The target is a DUF86 domain-containing protein, with this sequence: MKNDIVYIKHIIDSIEKIESYTDQLGKEGFIKSGLIQDAVIRNLEIIGEATKNISIEFRKEHQGIPWRNMAGLRDVLIHDYFGVDLEIVWNVVEKELSKVKIELIDLI

The site was mostly helical, with a hydrophobic patch bordered by charged and polar side chains. The binder was a nanobody, which started as: EVQLVESGGGLVQAGGSLGLSCSASGLSFIFYDMGWYRQAPGKQREFVARIEGDGSTNYADTVKGRFTISRDNAKNTVYLQMNSLKPEDTAVYYCSSRRGGGPDYWGQGTLVTVSS

Folding the sequences together gives this model.
């Protein structure tokens, strides 16, 4: 339980890094930059792993947050090294990370 | 905002097959569990199938072995393949989405009629 807050802070930190890396970039810029792609994908992996370490009890108390989808993020996006769909990665960055960050900030 | 649009409904003979699709907008699909429900005239809406962001599926007993749910995360689309259709499968079929334990969002529905 005390460790849950530590992992939530790690997730927030990784989201903020992704936001920084992609600030002002847009989809076209993301698709063209392998360096930024690698940095974003690495932080999405960190988010997934940190989510797996959050206790089941904590997740049950905050069921509005899509914990299972976050924990599976690596397996969906990054499981196949040559099969990573950059469109799906960008969709997560564009549409979900700020929502998740706000929800997580409310927990700490 | 989340919008769900179903398509593929129509008239089909008993024993036939029909494929439904549901396009989602306003969401990142992998963060949502997607599903199908149906409502026959005069009855309550009932669960048909669900597919989670990780691809895990769950089916109502009445459709197991006949219906297959799938998703294409790149296209933000969920599908329901319906085989061996029976007259009792006649209903309006609704696409649903849910983020975590939050509220369900619903499409407008698509009518499937199975004639004998």
């Amino acid at each position: 339980m005390k460790n849950d807050i530590v992992y939530i802070k790690h997730i927030i930190d990784s989201i903020e890094k992704i936001e920084s890396y992609t600030d002002q970039l847009g989809k076209e810029g993301f698709i063209k930059s392998g360096l930024i792609q690698d940095a974003v994908i690495r932080n999405l992996e960190i988010i997934g792993e940190a989510t797996k370490n959050i206790s089941i009890e904590f997740r049950k108390e905050h069921q509005g947050i899509p914990w299972r989808n976050m924990a599976g993020l690596r397996d969906v996006l990054i499981h196949d090294y040559f099969g990573v769909d950059l469109e799906i990665v960008w969709n997560v960055v564009e549409k979900e990370l700020s929502k998740v960050k706000i929800e997580l900030i409310d927990l700490i | 905002e989340v919008q769900l649009v179903e398509s593929g409904g129509g008239l089909v003979q008993a024993g036939g097959s029909l494929g439904l699709s549901c396009s989602a907008s306003g969401l990142s699909f992998i963060f949502y569990d997607m599903g199908w429900y149906r409502q026959a005239p005069g009855k309550q809406r009932e669960f048909v199938a669900r597919i989670e962001g990780d691809g895990s599926t769950n089916y109502a007993d009445t459709v197991k072995g006949r219906f297959t749910i799938s998703r294409d995360n790149a296209k933000n689309t969920v599908y329901l393949q319906m085989n061996s259709l029976k007259p009792e499968d006649t209903a309006v079929y609704y696409c649903s989405s849910r983020r975590g334990g939050g509220p369900d969002y619903w499409g407008q529905g698509t009518l499937v009629t199975v004639s004998s």

Binder I30 and F31 in CDR1 covered the patch, formed by target P66, M70, L73, V76, I88, V92 and V100. Binder D33 and E52 paired with target R68, and binder R99 with target E96 and E103. All structures and effects here came from a prediction model's assessment of the interface, not from measurement.

## Round 1: positions 28 and 56

With S to G at position 28 and S to D at position 56, predicted affinity went up sharply. In CDR1, S28 had rested against target E96. Glycine barely reached the target, but binder L27 and F29 gained backbone hydrogen bonds to target N91, suggesting that the loop could settle differently. In CDR2, D56 turned an idle position into a salt bridge with target R68. Either change could have helped, and both were carried forward as the new parent.

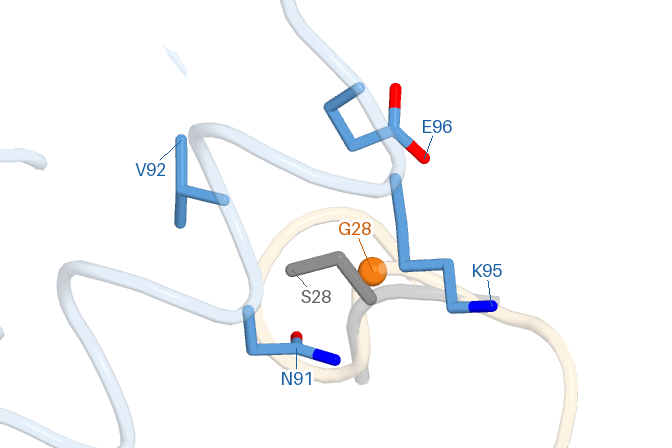
S to G at position 28, with the old side chain gray, the new residue orange and target N91, V92, K95 and E96 blue. Throughout, dashed lines are the polar contacts of just the one model drawn; the text goes by what most predictions agree on, which may be fewer bonds.

## Round 2: positions 30 and 52

The binder bearing I to F at position 30 and E to D at position 52 underperformed the parent in the prediction. D52 kept the salt bridge to target R68. The ring at 30 lay against target N69, G72, L73 and V76, giving up isoleucine's contacts with I88 and V92. That may have been the cost, though neither mutation was tested alone.

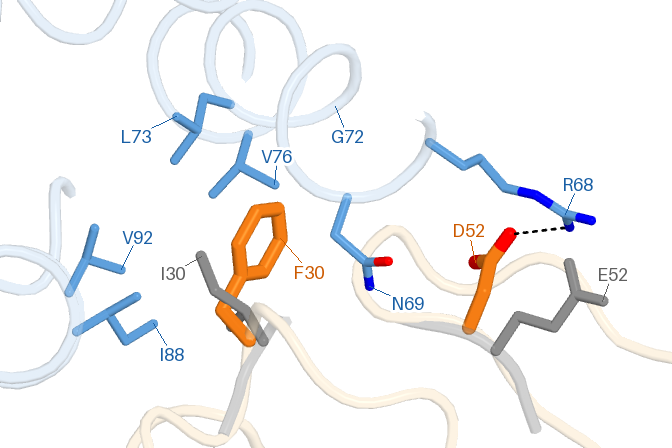
I to F at position 30 and E to D at position 52, with target R68, L73, V76, I88 and V92.

## Round 3: positions 53 and 99

The variant with G to V at position 53 and R to K at position 99 was modelled as a much weaker binder than the parent. It could not be placed reliably, leaving no contacts to interpret. Valine may have crowded CDR2 near target N69 and V76, or lysine may have failed to span target E96 and E103.

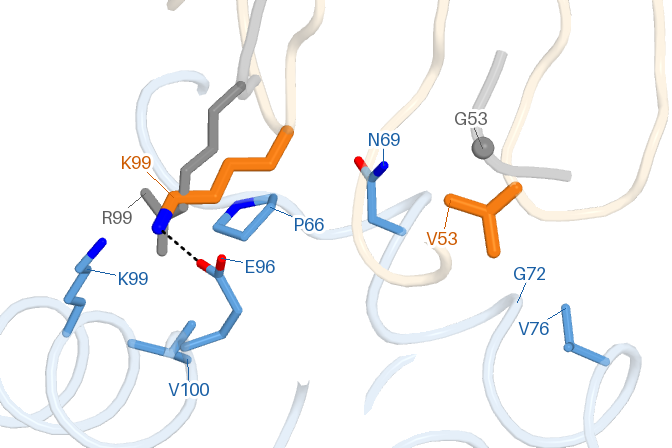
G to V at position 53 and R to K at position 99, with target P66, N69, V76 and E96.

## Round 4: position 29

For F to W at position 29, the model expected binding to fall. The backbone hydrogen bond to target N91 survived, and binder G28 gained one to target E96, so the contacts did not explain the decline.

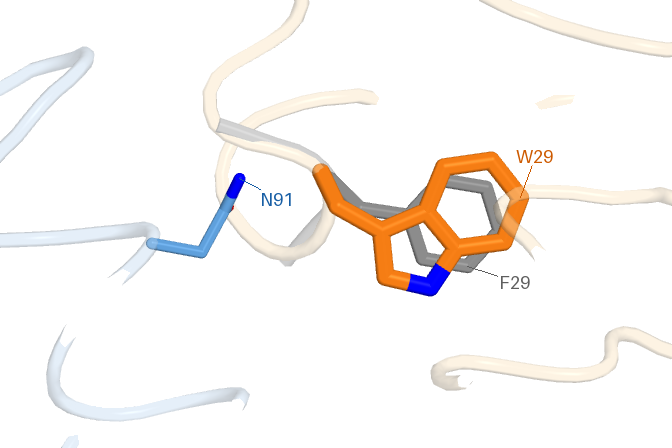
F to W at position 29, beside target N91.

## Round 5: positions 28 and 52

On G to F at position 28 with E to D at position 52, the computed call was far worse. No dependable binding arrangement emerged. A bulky ring plausibly could not fit where glycine had approached target N91, K95 and E96, although the shorter acid facing target R68 may also have contributed.

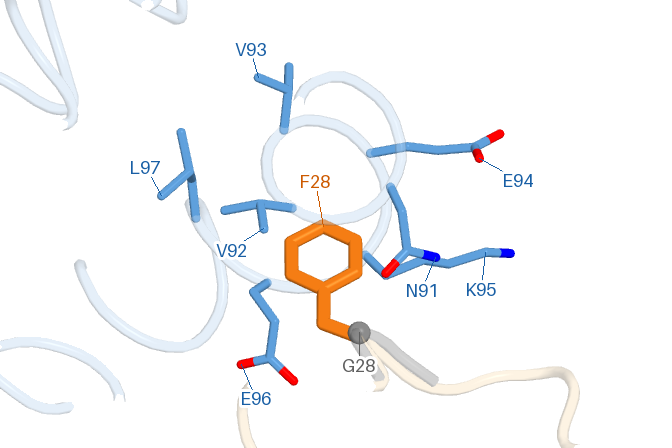
G to F at position 28, overlaid on the parent's pose, with target N91, V92, K95 and E96.

## Round 6: position 32

If Y was changed to L at position 32, the binder was predicted to bind about equally well. Tyrosine had only grazed target N69, E96 and K99, and leucine made no lasting contact. The CDR1 backbone exchanged hydrogen bonds to target N91 and N69 for bonds to E96, apparently an even trade. The parent kept Y32.

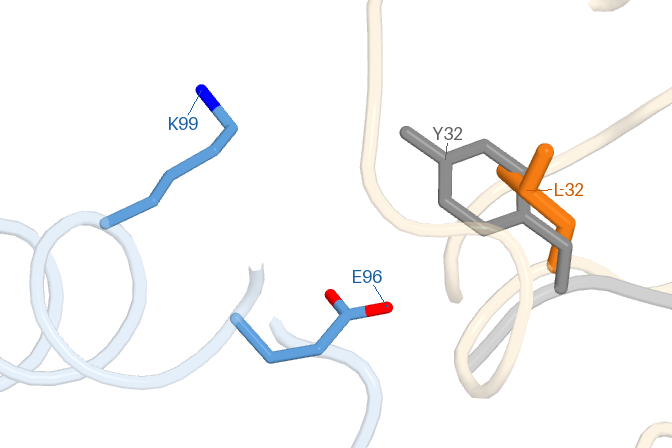
Y to L at position 32, with target E96 and K99.

## Round 7: position 28

Under G to T at position 28, modelled affinity went down. Threonine touched target V92 and hydrogen-bonded to E96, but binder L27 and F29 lost their bonds to target N91, and binder F31 lost target V100. The branched side chain seemed to gain its contacts at its neighbours' expense.

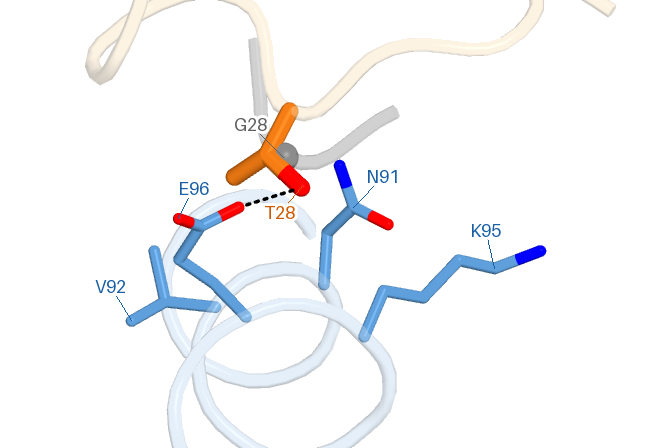
G to T at position 28, with target N91, V92, K95 and E96.

## Round 8: positions 54 and 99

The binder carrying D to V at position 54 and R to Q at position 99 was predicted to underperform the parent. V54 lay against target R68 and V76, and Q99 hydrogen-bonded to target E96 and K99. These neutral contacts probably could not replace the salt bridges from binder D54 to target R68 and from binder R99 to target E96 and E103.

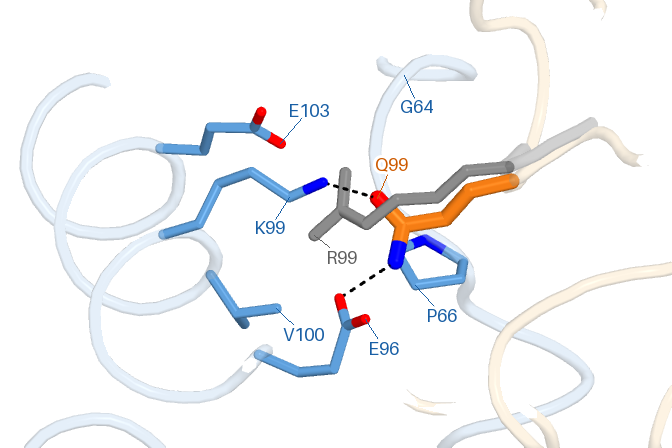
R to Q at position 99, with target P66, E96, K99 and E103.

## Round 9: position 99

The R to P variant at position 99 was a far weaker binder than the parent in the model, which found no convincing placement for it. Proline removed the charge that had paired with target E96 and E103, and its rigid backbone may also have distorted CDR3.

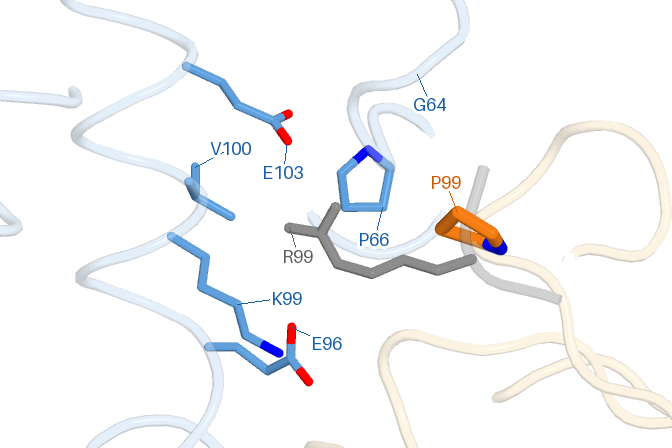
R to P at position 99, with target P66, E96, K99 and E103.

## Round 10: position 33

For D to T at position 33, the model expected binding to rise. In the parent, this CDR1 aspartate only brushed target N69, whereas threonine hydrogen-bonded to it. Binder E52 and the G53 backbone also gained bonds to N69. This network apparently outweighed the loss of binder I30 and F31 contacts with N69 and of E52's salt bridge to target R68. The T33 design became the parent.

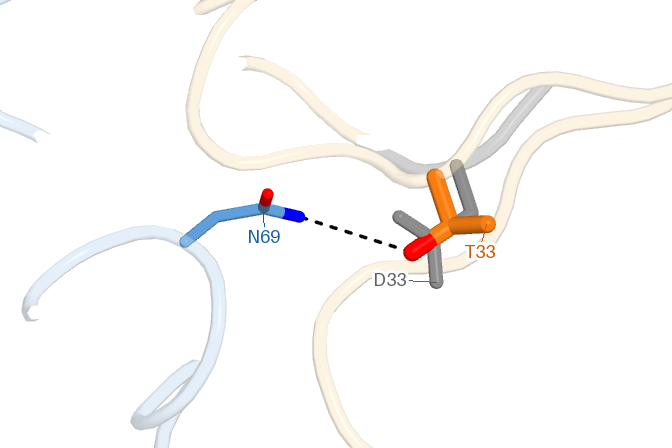
D to T at position 33, beside target N69.

## Round 11: position 29

On F to N at position 29, the predicted verdict was worse. Asparagine kept the backbone bond to target N91 and touched V92, but binder L27 lost its bond to N91, and binder R99 packed less against target E96. The phenylalanine may have been helping to shape the loop.

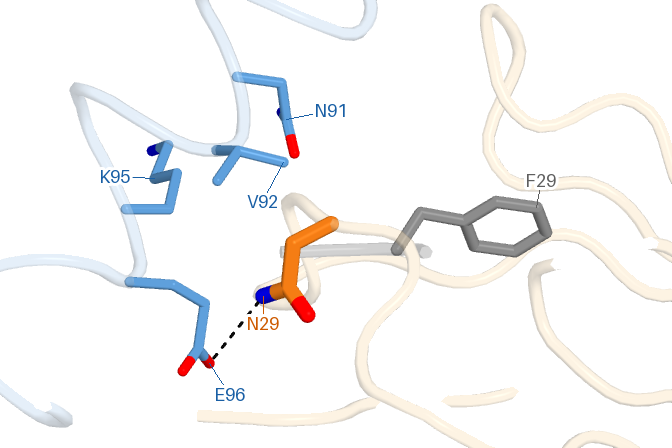
F to N at position 29, with target N91, V92, K95 and E96.

## Round 12: position 31

If F was changed to W at position 31, the binder was expected to bind less well. Tryptophan retained phenylalanine's partners and added target N69 and L97, while binder R99 lost its packing against target E96. More contacts did not mean a better fit, perhaps because the larger ring strained a pocket that was already filled.

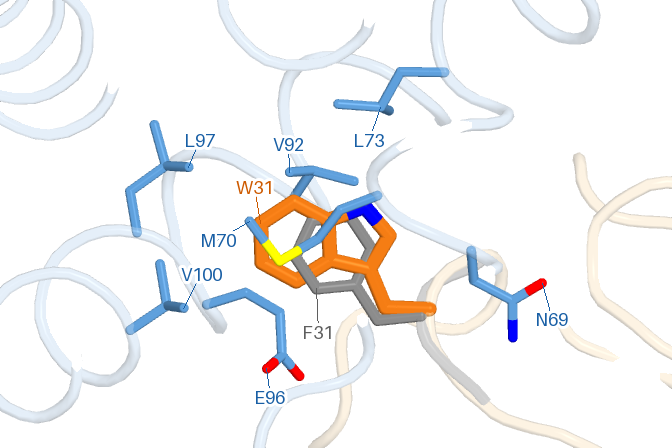
F to W at position 31, with target M70, L73, V92, L97 and V100.

## Round 13: positions 28 and 32

With G to A at position 28 and Y to F at position 32, computed affinity dropped steeply. Neither position made much contact before or after. Elsewhere, binder F29 lost its bond to target N91, binder F31 left target V100, and framework N73 left target I88. This suggested a shift in seating that could not be assigned to either mutation alone.

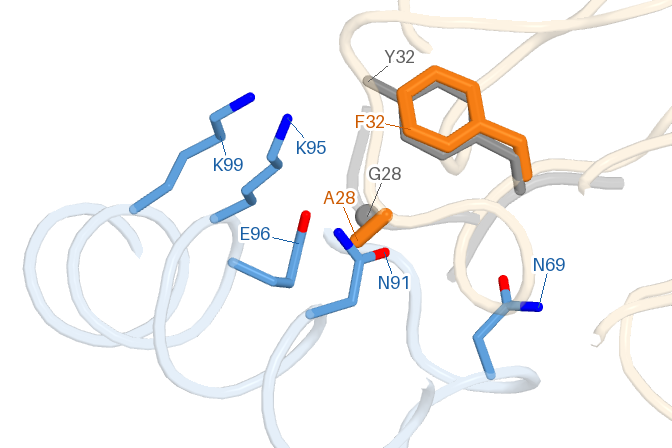
G to A at position 28 and Y to F at position 32, with target N69, N91, K95, E96 and K99.

## Round 14: position 28

The binder bearing G to S at position 28 fell far short of the parent in the prediction. Serine hydrogen-bonded to target N91, but the backbone bonds from binder L27 and F29 disappeared, as did F31's contact with target V100. Because this restored the starting residue while keeping D56, it showed that glycine mattered in its own right.

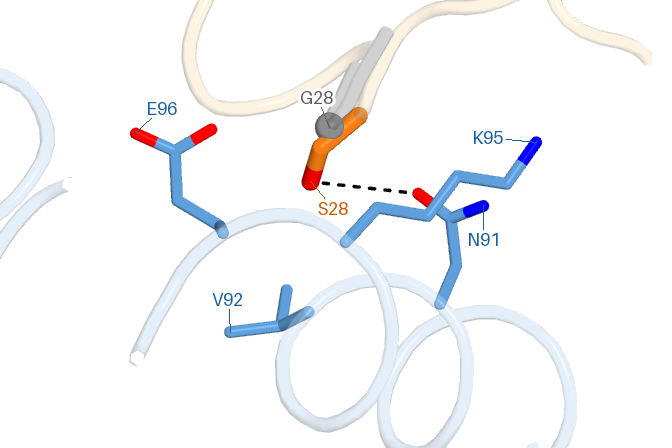
G to S at position 28, with target N91, V92, K95 and E96.

## Round 15: positions 31 and 101

The variant with F to N at position 31 and G to H at position 101 was predicted to be a much weaker binder, with no trustworthy pose. A small polar side chain probably suited the pocket around target M70, L73 and V100 poorly. Histidine may also have disturbed CDR3's backbone pairing with target Q63.

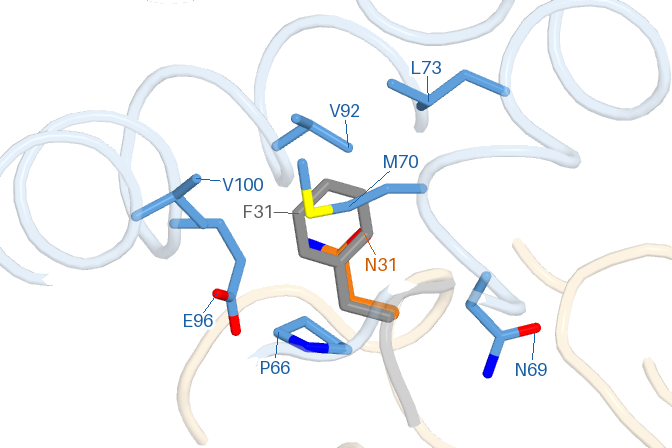
F to N at position 31, overlaid on the parent's pose, with target P66, M70, L73, V92 and V100.

## Round 16: positions 99 and 101

For R to K at position 99 with G to A at position 101, the model expected binding to fall a long way. The binder's lysine still touched target P66 but, despite its charge, made no salt bridge to E96 or E103. Alanine touched target Q63 without glycine's backbone hydrogen bond. Either loss could have loosened CDR3.

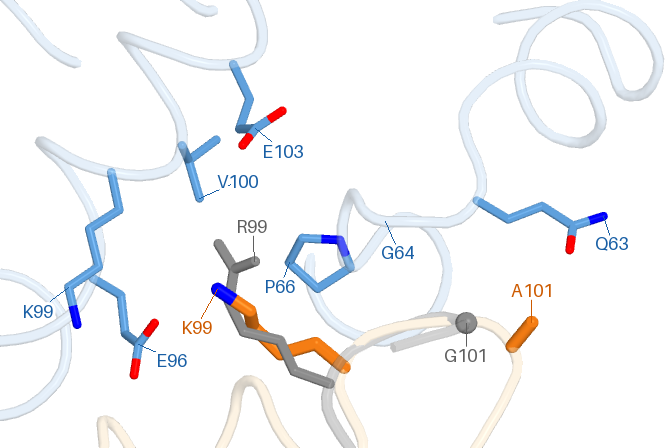
R to K at position 99 and G to A at position 101, with target Q63, P66, E96 and E103.

## What the predictions favored

The best design came from round 10 and combined S to G at position 28, D to T at position 33 and S to D at position 56. It was predicted to bind far better than the start, with moderate confidence in the modelled interface.

Its sequence was: EVQLVESGGGLVQAGGSLGLSCSASGLGFIFYTMGWYRQAPGKQREFVARIEGDGDTNYADTVKGRFTISRDNAKNTVYLQMNSLKPEDTAVYYCSSRRGGGPDYWGQGTLVTVSS

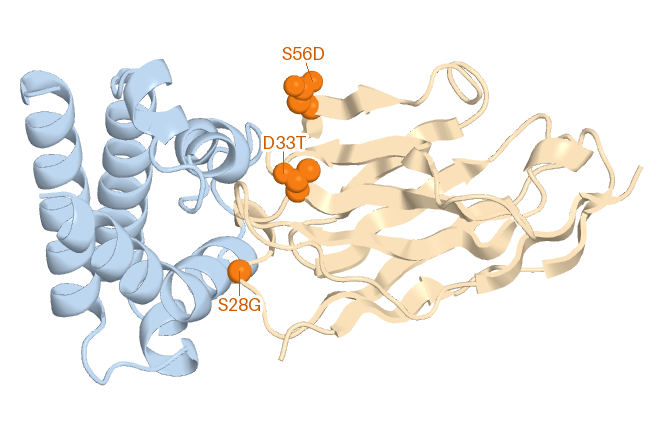
The final complex, with the target pale blue, the binder pale orange and side chains that differ from the start as orange spheres.

The predictions favored a binder with hydrophobic I30 and F31 on the central patch and glycine at 28, which appeared to let the CDR1 backbone reach target N91. Around that core, they favored a small hydrogen-bonding threonine at 33 for target N69. The best design also had acids at 54 and 56 for target R68, arginine at 99 for target E96 and E103, and glycine at 101 beside target Q63, although 54, 56 and 101 were never changed alone. Position 32 tolerated leucine.

The predictions argued against a side chain at 28, larger rings at 30 or 31, tryptophan or asparagine at 29, and replacing R99. Even lysine did not reproduce that arginine's salt bridges, though it was only tried alongside other mutations.